# An antibody Fv against a ComN-like post-transcriptional regulator

The binder covered a largely helical surface, along with a neighbouring loop, on a ComN-like post-transcriptional regulator from Erysipelotrichaceae. All structures and binding effects described here were computed, not measured.

Target, possibly one domain of the protein: MESLDLKNKQIQLTLMLKLQQLQREQLPGLNYKNLEDVMQKLVWKRNQPKTLHEAVNDILSLSADQIVRFLSKQAIIEGYHQELSEFSDLIGGRNV

Starting Fv: VH: EVQLQESGPSLVKPSQTLSLTCSVTGDSITSGFWSWIRKFPGNKLEYMGYILNMDIKNYHPSLKSRISITRDTSKNQYYLQLNSVTTEDTATYYCARGLLDYWGQGTSVTVSS VL: DIVLTQSPATLSVTPGDSVSLSCRASQSVDIFLHWYQQKSHESPRLLIKYASLRFSGIPSRFSGSGSGTDFTLSINSVETEDFGMYFCQQLDDLPWTFGGGTKLEIK

Predicted structure:
């Protein structure tokens, strides 16, 4: 049996169809990587599907609102990590 | 350095549409998210919504039926449209970059007959 | 919606005093909380990012602490230019919300 992950061909096909639907209806700027991230890091992080039917249902049930919330949070977290990596570079310039 | 500047009418009549422009210099609006915030009389701040990427948007639920945030990347501008305004929409409107590190000067909008 | 409750509503101090402003969230916002200052007729000014990281150009007398639901902005030795409004904002869950503010005024 093929694994129920992002390498599964039926899951990939379902994601491509879902992507096209979301792009047409609500989120024209959405890309495939965005959708993979939502499935891997949000939907399936703690709820791995046990059957192909569960995986397909998880994908088709995904809402634009869930995607926007996740991508917004991801951008906030990335901003935090950038601040930490730049912290040492600001030590000598703190004089306003 | 990033600068944001709001422009638009200072007076709008009830039931009309409020339209504001944010002009951005020093950064490209094609990346990150770009926000509209308003401050009511009495010092209450409300995060109205933002645009992330070309067409990924989020709006405050109380405004969702009448708000639109759009952009024109060729002009490096983004816009607020608020339909069917009432006197309760009287506020100072700000545009701001993503994590609200850079704010425009603000534009005062009064909704009055 | 996540409610941010700031206390006290008004804080009257003499320059040179050290003060703490409180922001409490109705549920955990982790470290995703920012602090702003707004003086009369000015735009808000970002002070502290992510609960504890000072924004570029902010004097070291400003510091932030806390995580989860309880957050504090501290001003060590208040200066005359520090009087004005202070707001907290959470960026953990949509819609993103602001606190009601604390007015820092001269005693």
């Amino acid at each position: 049996m093929e694994s129920l992950d992002l390498k599964n061909k039926q899951i990939q096909l379902t994601l491509m169809l879902k992507l096209q639907q979301l792009q047409r209806e609500q989120l024209p700027g959405l890309n495939y990587k965005n959708l993979e991230d939502v499935m891997q890091k949000l939907v399936w992080k703690r709820n791995q599907p046990k059957t192909l039917h569960e995986a397909v249902n998880d994908i088709l049930s995904l809402s634009a609102d869930q995607i926007v919330r996740f991508l917004s949070k991801q951008a906030i977290i990335e901003g935090y990590h950038q601040e930490l990596s730049e912290f040492s570079d600001l030590i000598g310039g703190r004089n306003v | 350095e990033v600068q944001l500047q709001e422009s638009g009418p200072s007076l709008v009549k009830p039931s009309q549409t409020l339209s504001l422009t944010c002009s951005v210099t020093g950064d490209s609006i094609t990346s990150g998210f770009w926000s509209w915030i308003r401050k009511f009389p009495g010092n209450k701040l409300e995060y109205m919504g933002y645009i992330l990427n070309m067409d990924i948007k989020n709006y405050h639920p109380s405004l969702k039926s009448r708000i639109s945030i759009t952009r024109d990347t060729s002009k490096n501008q983004y816009y607020l449209q608020l339909n069917s305004v009432t006197t309760e929409d009287t506020a100072t409107y700000y545009c701001a970059r993503g994590l609200l590190d850079y704010w425009g000067q603000g534009t005062s909008v009064t909704v009055s007959s | 919606d996540i409610v941010l409750t700031q206390s006290p509503a008004t804080l009257s101090v003499t320059p040179g005093d050290s003060v703490s402003l409180s922001c409490r969230a109705s549920q955990s916002v982790d470290i995703f909380l920012h602090w702003y200052q707004q003086k009369s007729h000015e735009s808000p000014r970002l002070l502290i990012k992510y609960a504890s990281l000072r924004f570029s150009g902010i004097p070291s007398r400003f510091s932030g602490s806390g995580s989860g639901t309880d957050f504090t902005l501290s001003i060590n030795s208040v200066e005359t230019e520090d009087f004005g409004m202070y707001f907290c904002q959470q960026l953990d869950d949509l819609p993103w919300t602001f606190g009601g503010g604390t007015k820092l005024e001269i005693k």

Numbering runs sequentially along each chain, not by an antibody scheme. Binder residues are marked HC (heavy chain) or LC (light chain), and unmarked residues belong to the target. The covered helical surface ran from Val68 to Leu84, mixing nonpolar side chains with charged ones, and the loop included Gly29 and Leu30. Each mutant was made from the running best and ranked against it.

## 1. HC Asp55→Gly / LC Leu53→Ile

The mutant HC Asp55→Gly / LC Leu53→Ile ranked about level with the starting design, which remained the running best. In CDR-H2, the aspartate had only grazed Pro28 and Gly29, and glycine made no lasting contact. In CDR-L2, isoleucine kept leucine's packing against Tyr80 but lost that against Glu83. The lost contacts probably contributed little.

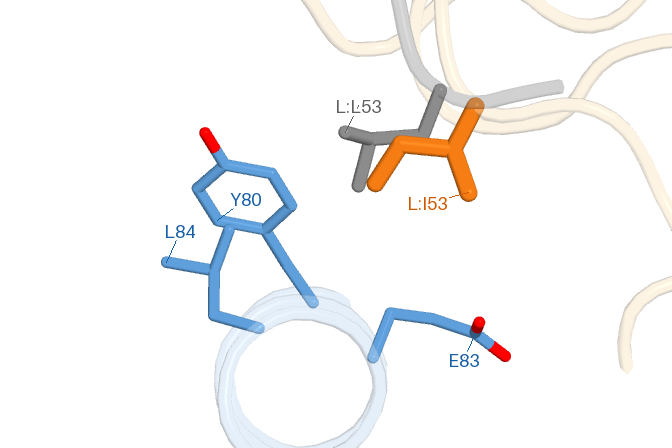
LC Leu53→Ile beside Tyr80, Glu83 and Leu84, with the old side chain gray, the new one orange and target residues blue. Dashes in these pictures mark polar contacts in a single prediction; only those that persist from model to model count as bonds in the text.

## 2. HC Leu52→Phe / HC Asp55→Glu

HC Leu52→Phe / HC Asp55→Glu ranked far lower and was discarded. These CDR-H2 positions had made only glancing contacts, leucine with Leu71 and Ser72, aspartate with Pro28 and Gly29. The mutant could not be placed reliably on the target. Both side chains grew, so crowding was plausible, but neither change was tested alone.

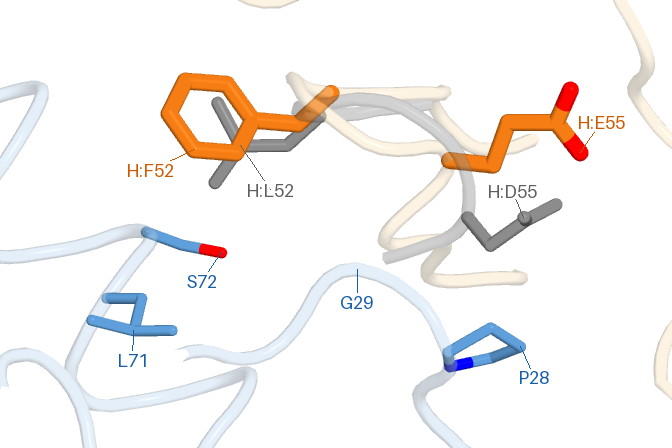
HC Leu52→Phe / HC Asp55→Glu, overlaid on the earlier pose, near Pro28, Gly29, Leu71 and Ser72.

## 3. HC Trp34→Ser

With HC Trp34→Ser, the design ranked higher and became the running best. Neither residue at this CDR-H1 position touched the target consistently, so contacts did not explain the gain. Removing the bulky indole may have let the loop settle differently around HC Phe33, which lay against the helix.

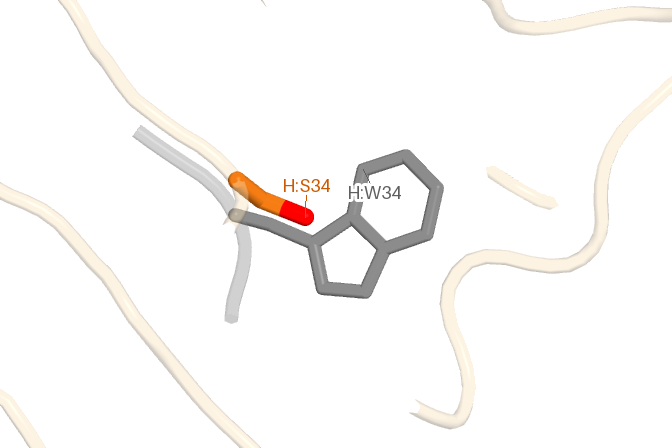
HC Trp34→Ser, with no target residue close enough to draw.

## 4. HC Phe33→Met / LC Leu91→Arg

Combining HC Phe33→Met / LC Leu91→Arg gave a much lower ranking, and the pair was dropped. The CDR-H1 phenylalanine had rested on Ser72, Ala75 and Ile76, and the CDR-L3 leucine also on Ile76. No dependable binding mode emerged for the mutant. Exchanging a rigid ring for a flexible chain, or bringing charge against a nonpolar patch, could each have been responsible.

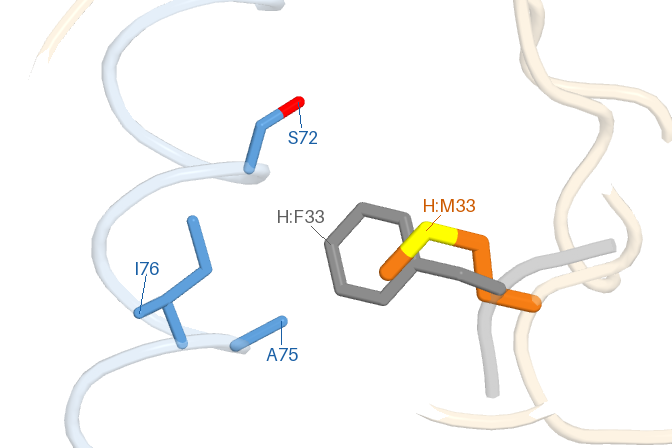
HC Phe33→Met, overlaid on the earlier pose, beside Ser72, Ala75 and Ile76.

## 5. LC Phe32→Pro

LC Phe32→Pro ranked lower and was not kept. The CDR-L1 phenylalanine had spanned Lys73, Ile76 and Ile77, whereas proline reached only Ile76. The smaller ring probably left nonpolar surface uncovered, and it may also have constrained the loop's backbone.

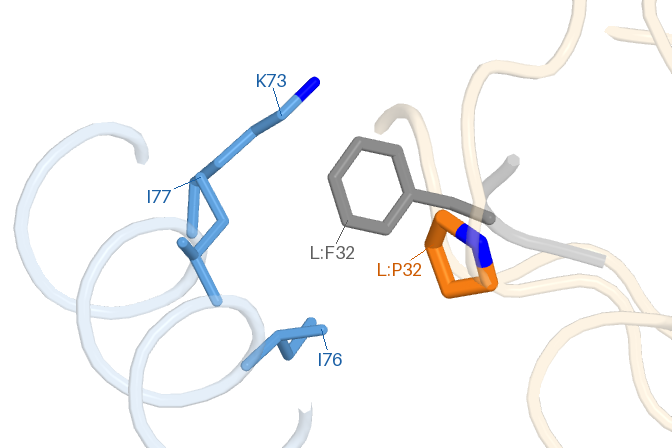
LC Phe32→Pro beside Lys73, Ile76 and Ile77.

## 6. HC Leu99→Ala

A higher ranking followed HC Leu99→Ala, which joined the running best. The CDR-H3 leucine had packed against Ile76, which alanine merely brushed. Lost contact alone did not explain an improvement. With several other binder side chains converging on Ile76, the smaller residue may have relieved crowding.

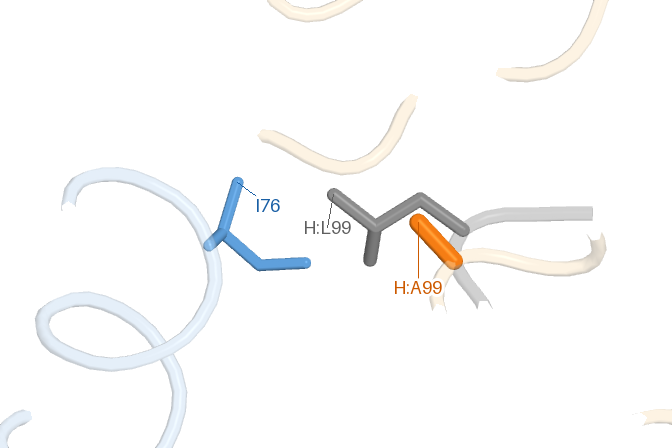
HC Leu99→Ala beside Ile76.

## 7. LC Leu94→Gly

The LC Leu94→Gly mutant ranked below the running best and was set aside. This CDR-L3 leucine had packed against Arg69 and hydrogen-bonded to it through its own backbone. Both interactions disappeared, as did the packing of framework residue LC Lys49 against Glu83. Glycine can form the same backbone bond, so the leucine had probably helped hold the loop in position.

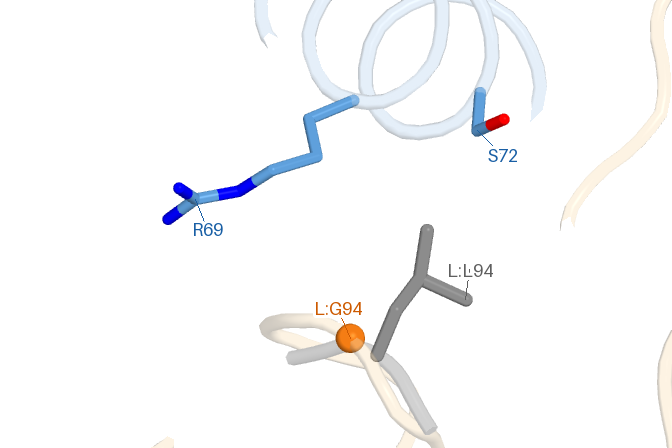
LC Leu94→Gly near Arg69 and Ser72.

## 8. HC Tyr50→Asn / HC Leu52→Ile

HC Tyr50→Asn / HC Leu52→Ile, both in CDR-H2, ranked lower and went no further. Tyrosine had hydrogen-bonded to Ser72, which the shorter asparagine apparently could not reach. The leucine had by then been packing against Ala75, whereas isoleucine only skimmed Ser72. HC Ile56 also lost contact with Leu71. Either change could have caused the decline.

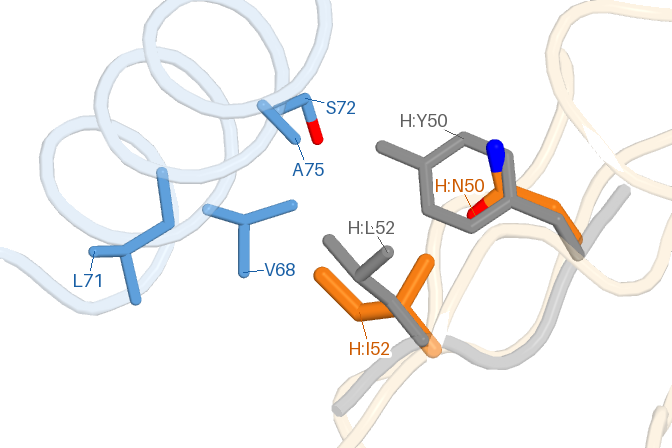
HC Tyr50→Asn / HC Leu52→Ile near Val68, Leu71, Ser72 and Ala75.

## 9. HC Ile56→Tyr

Introducing HC Ile56→Tyr lowered the ranking, so isoleucine stayed. Tyrosine preserved this CDR-H2 position's packing against Val68 and Leu71, added Leu27 and hydrogen-bonded to Asn34. The added contacts did not account for the result, although fitting the larger ring or burying its hydroxyl may have carried a cost.

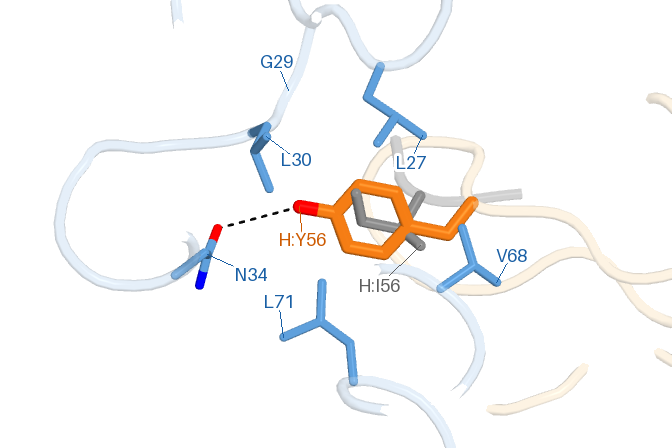
HC Ile56→Tyr among Leu27, Gly29, Leu30, Asn34, Val68 and Leu71.

## 10. HC Lys57→Val

HC Lys57→Val left the ranking essentially unchanged and was not adopted. Both residues lay at the fringe of Val68, suggesting that charge at this CDR-H2 position mattered little. HC Ile56 again lost its Leu71 contact, this time without an evident penalty.

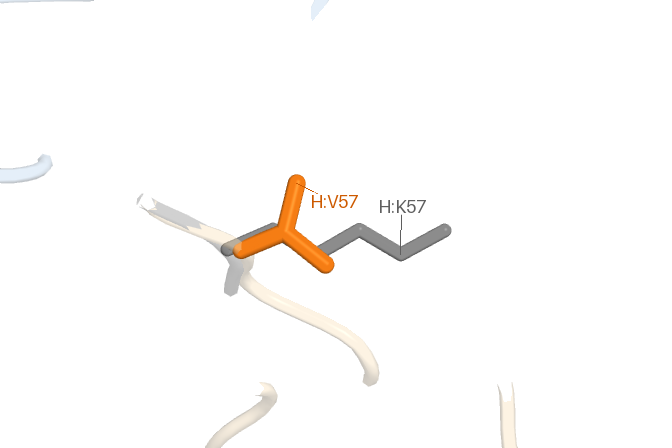
HC Lys57→Val, with no target residue near enough to show.

## 11. HC Tyr50→His / HC Met54→Gln

The mutant HC Tyr50→His / HC Met54→Gln ranked higher, and both CDR-H2 changes were carried forward. Histidine retained the hydrogen bond to Ser72 that had been missing with asparagine. Glutamine lay against Gly29, as methionine had. A smaller polar ring or a more water-compatible side chain beside the loop may have helped, but the similar contacts singled out neither.

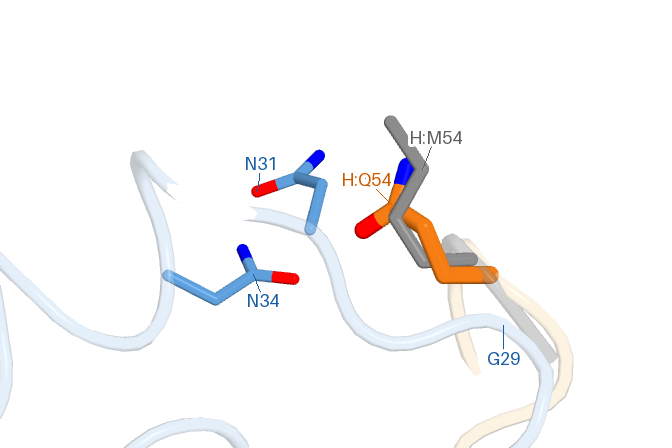
HC Met54→Gln near Gly29, Asn31 and Asn34.

## 12. LC Trp96→Ile

After LC Trp96→Ile, the design ranked far lower, and tryptophan was retained. The CDR-L3 indole had packed against Ile76, while isoleucine had no persistent target contact. HC Leu52 also shifted from Ala75 to Ser72. Hydrophobicity alone seemed insufficient here, and the broad ring probably supported the surrounding interface as well.

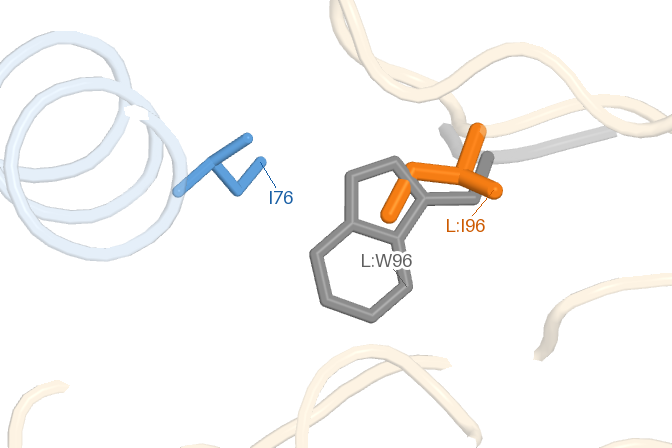
LC Trp96→Ile beside Ile76.

## 13. LC Ile31→Met

LC Ile31→Met ranked about the same as the running best, which stayed in place. Both side chains packed against Tyr80 from CDR-L1, suggesting that its ring accepted either a branched or a straight nonpolar partner.

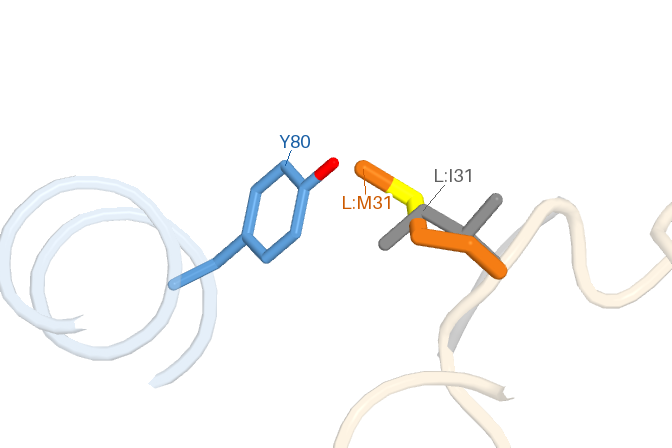
LC Ile31→Met beside Tyr80.

## 14. HC Ile56→Leu / HC Asn58→Arg

The CDR-H2 pair HC Ile56→Leu / HC Asn58→Arg ranked lower and was left behind. Leucine kept isoleucine's contacts with Leu30 and Val68 but traded Leu71 for Leu27. Asparagine had packed against Val68, whereas arginine hydrogen-bonded to the Asp65 backbone and lay against Arg69, bringing two positive charges together. HC Leu52 also lost Ala75. Repulsion was a plausible cause, though it could not be separated from the altered packing.

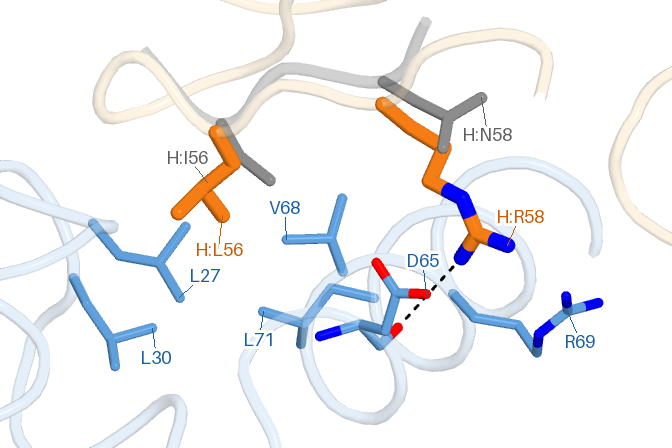
HC Ile56→Leu / HC Asn58→Arg near Leu27, Leu30, Asp65, Val68, Arg69 and Leu71.

## 15. LC Ile31→Tyr / LC Tyr50→His

LC Ile31→Tyr / LC Tyr50→His ranked lower, and neither change was kept. In CDR-L1, tyrosine lost isoleucine's contact with Tyr80. In CDR-L2, the original tyrosine had hydrogen-bonded to the backbones of Ile76 and Tyr80 and packed against Gly79, Tyr80 and Glu83. Histidine kept only the Tyr80 packing and formed a hydrogen bond to Glu83, which apparently did not offset the combined losses.

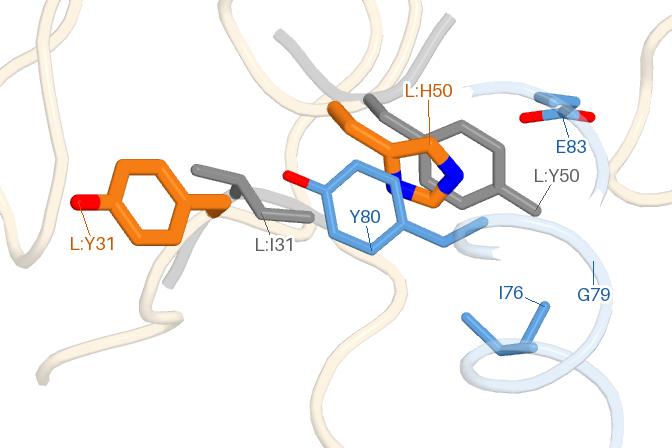
LC Ile31→Tyr / LC Tyr50→His near Ile76, Gly79, Tyr80 and Glu83.

## The final design

The best design overall was mutant 11, carrying HC Trp34→Ser / HC Tyr50→His / HC Met54→Gln / HC Leu99→Ala. It ranked far higher than the start and had a confidently predicted interface.

Final Fv: VH: EVQLQESGPSLVKPSQTLSLTCSVTGDSITSGFSSWIRKFPGNKLEYMGHILNQDIKNYHPSLKSRISITRDTSKNQYYLQLNSVTTEDTATYYCARGALDYWGQGTSVTVSS VL: DIVLTQSPATLSVTPGDSVSLSCRASQSVDIFLHWYQQKSHESPRLLIKYASLRFSGIPSRFSGSGSGTDFTLSINSVETEDFGMYFCQQLDDLPWTFGGGTKLEIK

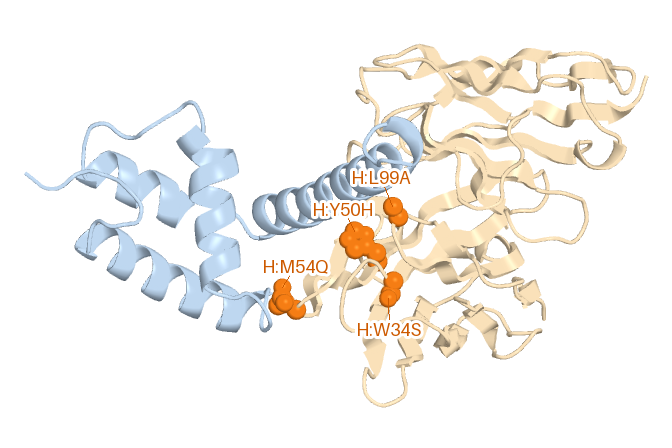
The final complex, with the target pale blue, the binder pale orange and side chains that differ from the start as orange spheres.

## What this target wants from a binder

The predictions favored nonpolar packing around Ile76, with large aromatic rings at LC Trp96 and LC Phe32, alongside HC Phe33 and LC Leu91. Nearby, they preferred small residues, alanine at HC 99 and serine at HC 34. The best designs also had a hydrogen-bonding ring at HC 50 for Ser72, tyrosine at LC 50 for the helix backbone, and aliphatic side chains at HC 52, HC 56 and LC 31.

The charged target residues met complementary partners. LC Asp92, LC Asp93 and LC Lys49 formed modelled salt bridges with Lys73, Arg69 and Glu83, respectively, although none was varied. LC Leu94 also engaged Arg69, through both packing and its backbone.

The predictions argued against shrinking LC Trp96, LC Phe32 or LC Leu94, and against tyrosine at HC 56. Less certainly, because the changes came in pairs, they disfavored extra bulk at HC 52 and positive charge beside Ile76 or Arg69.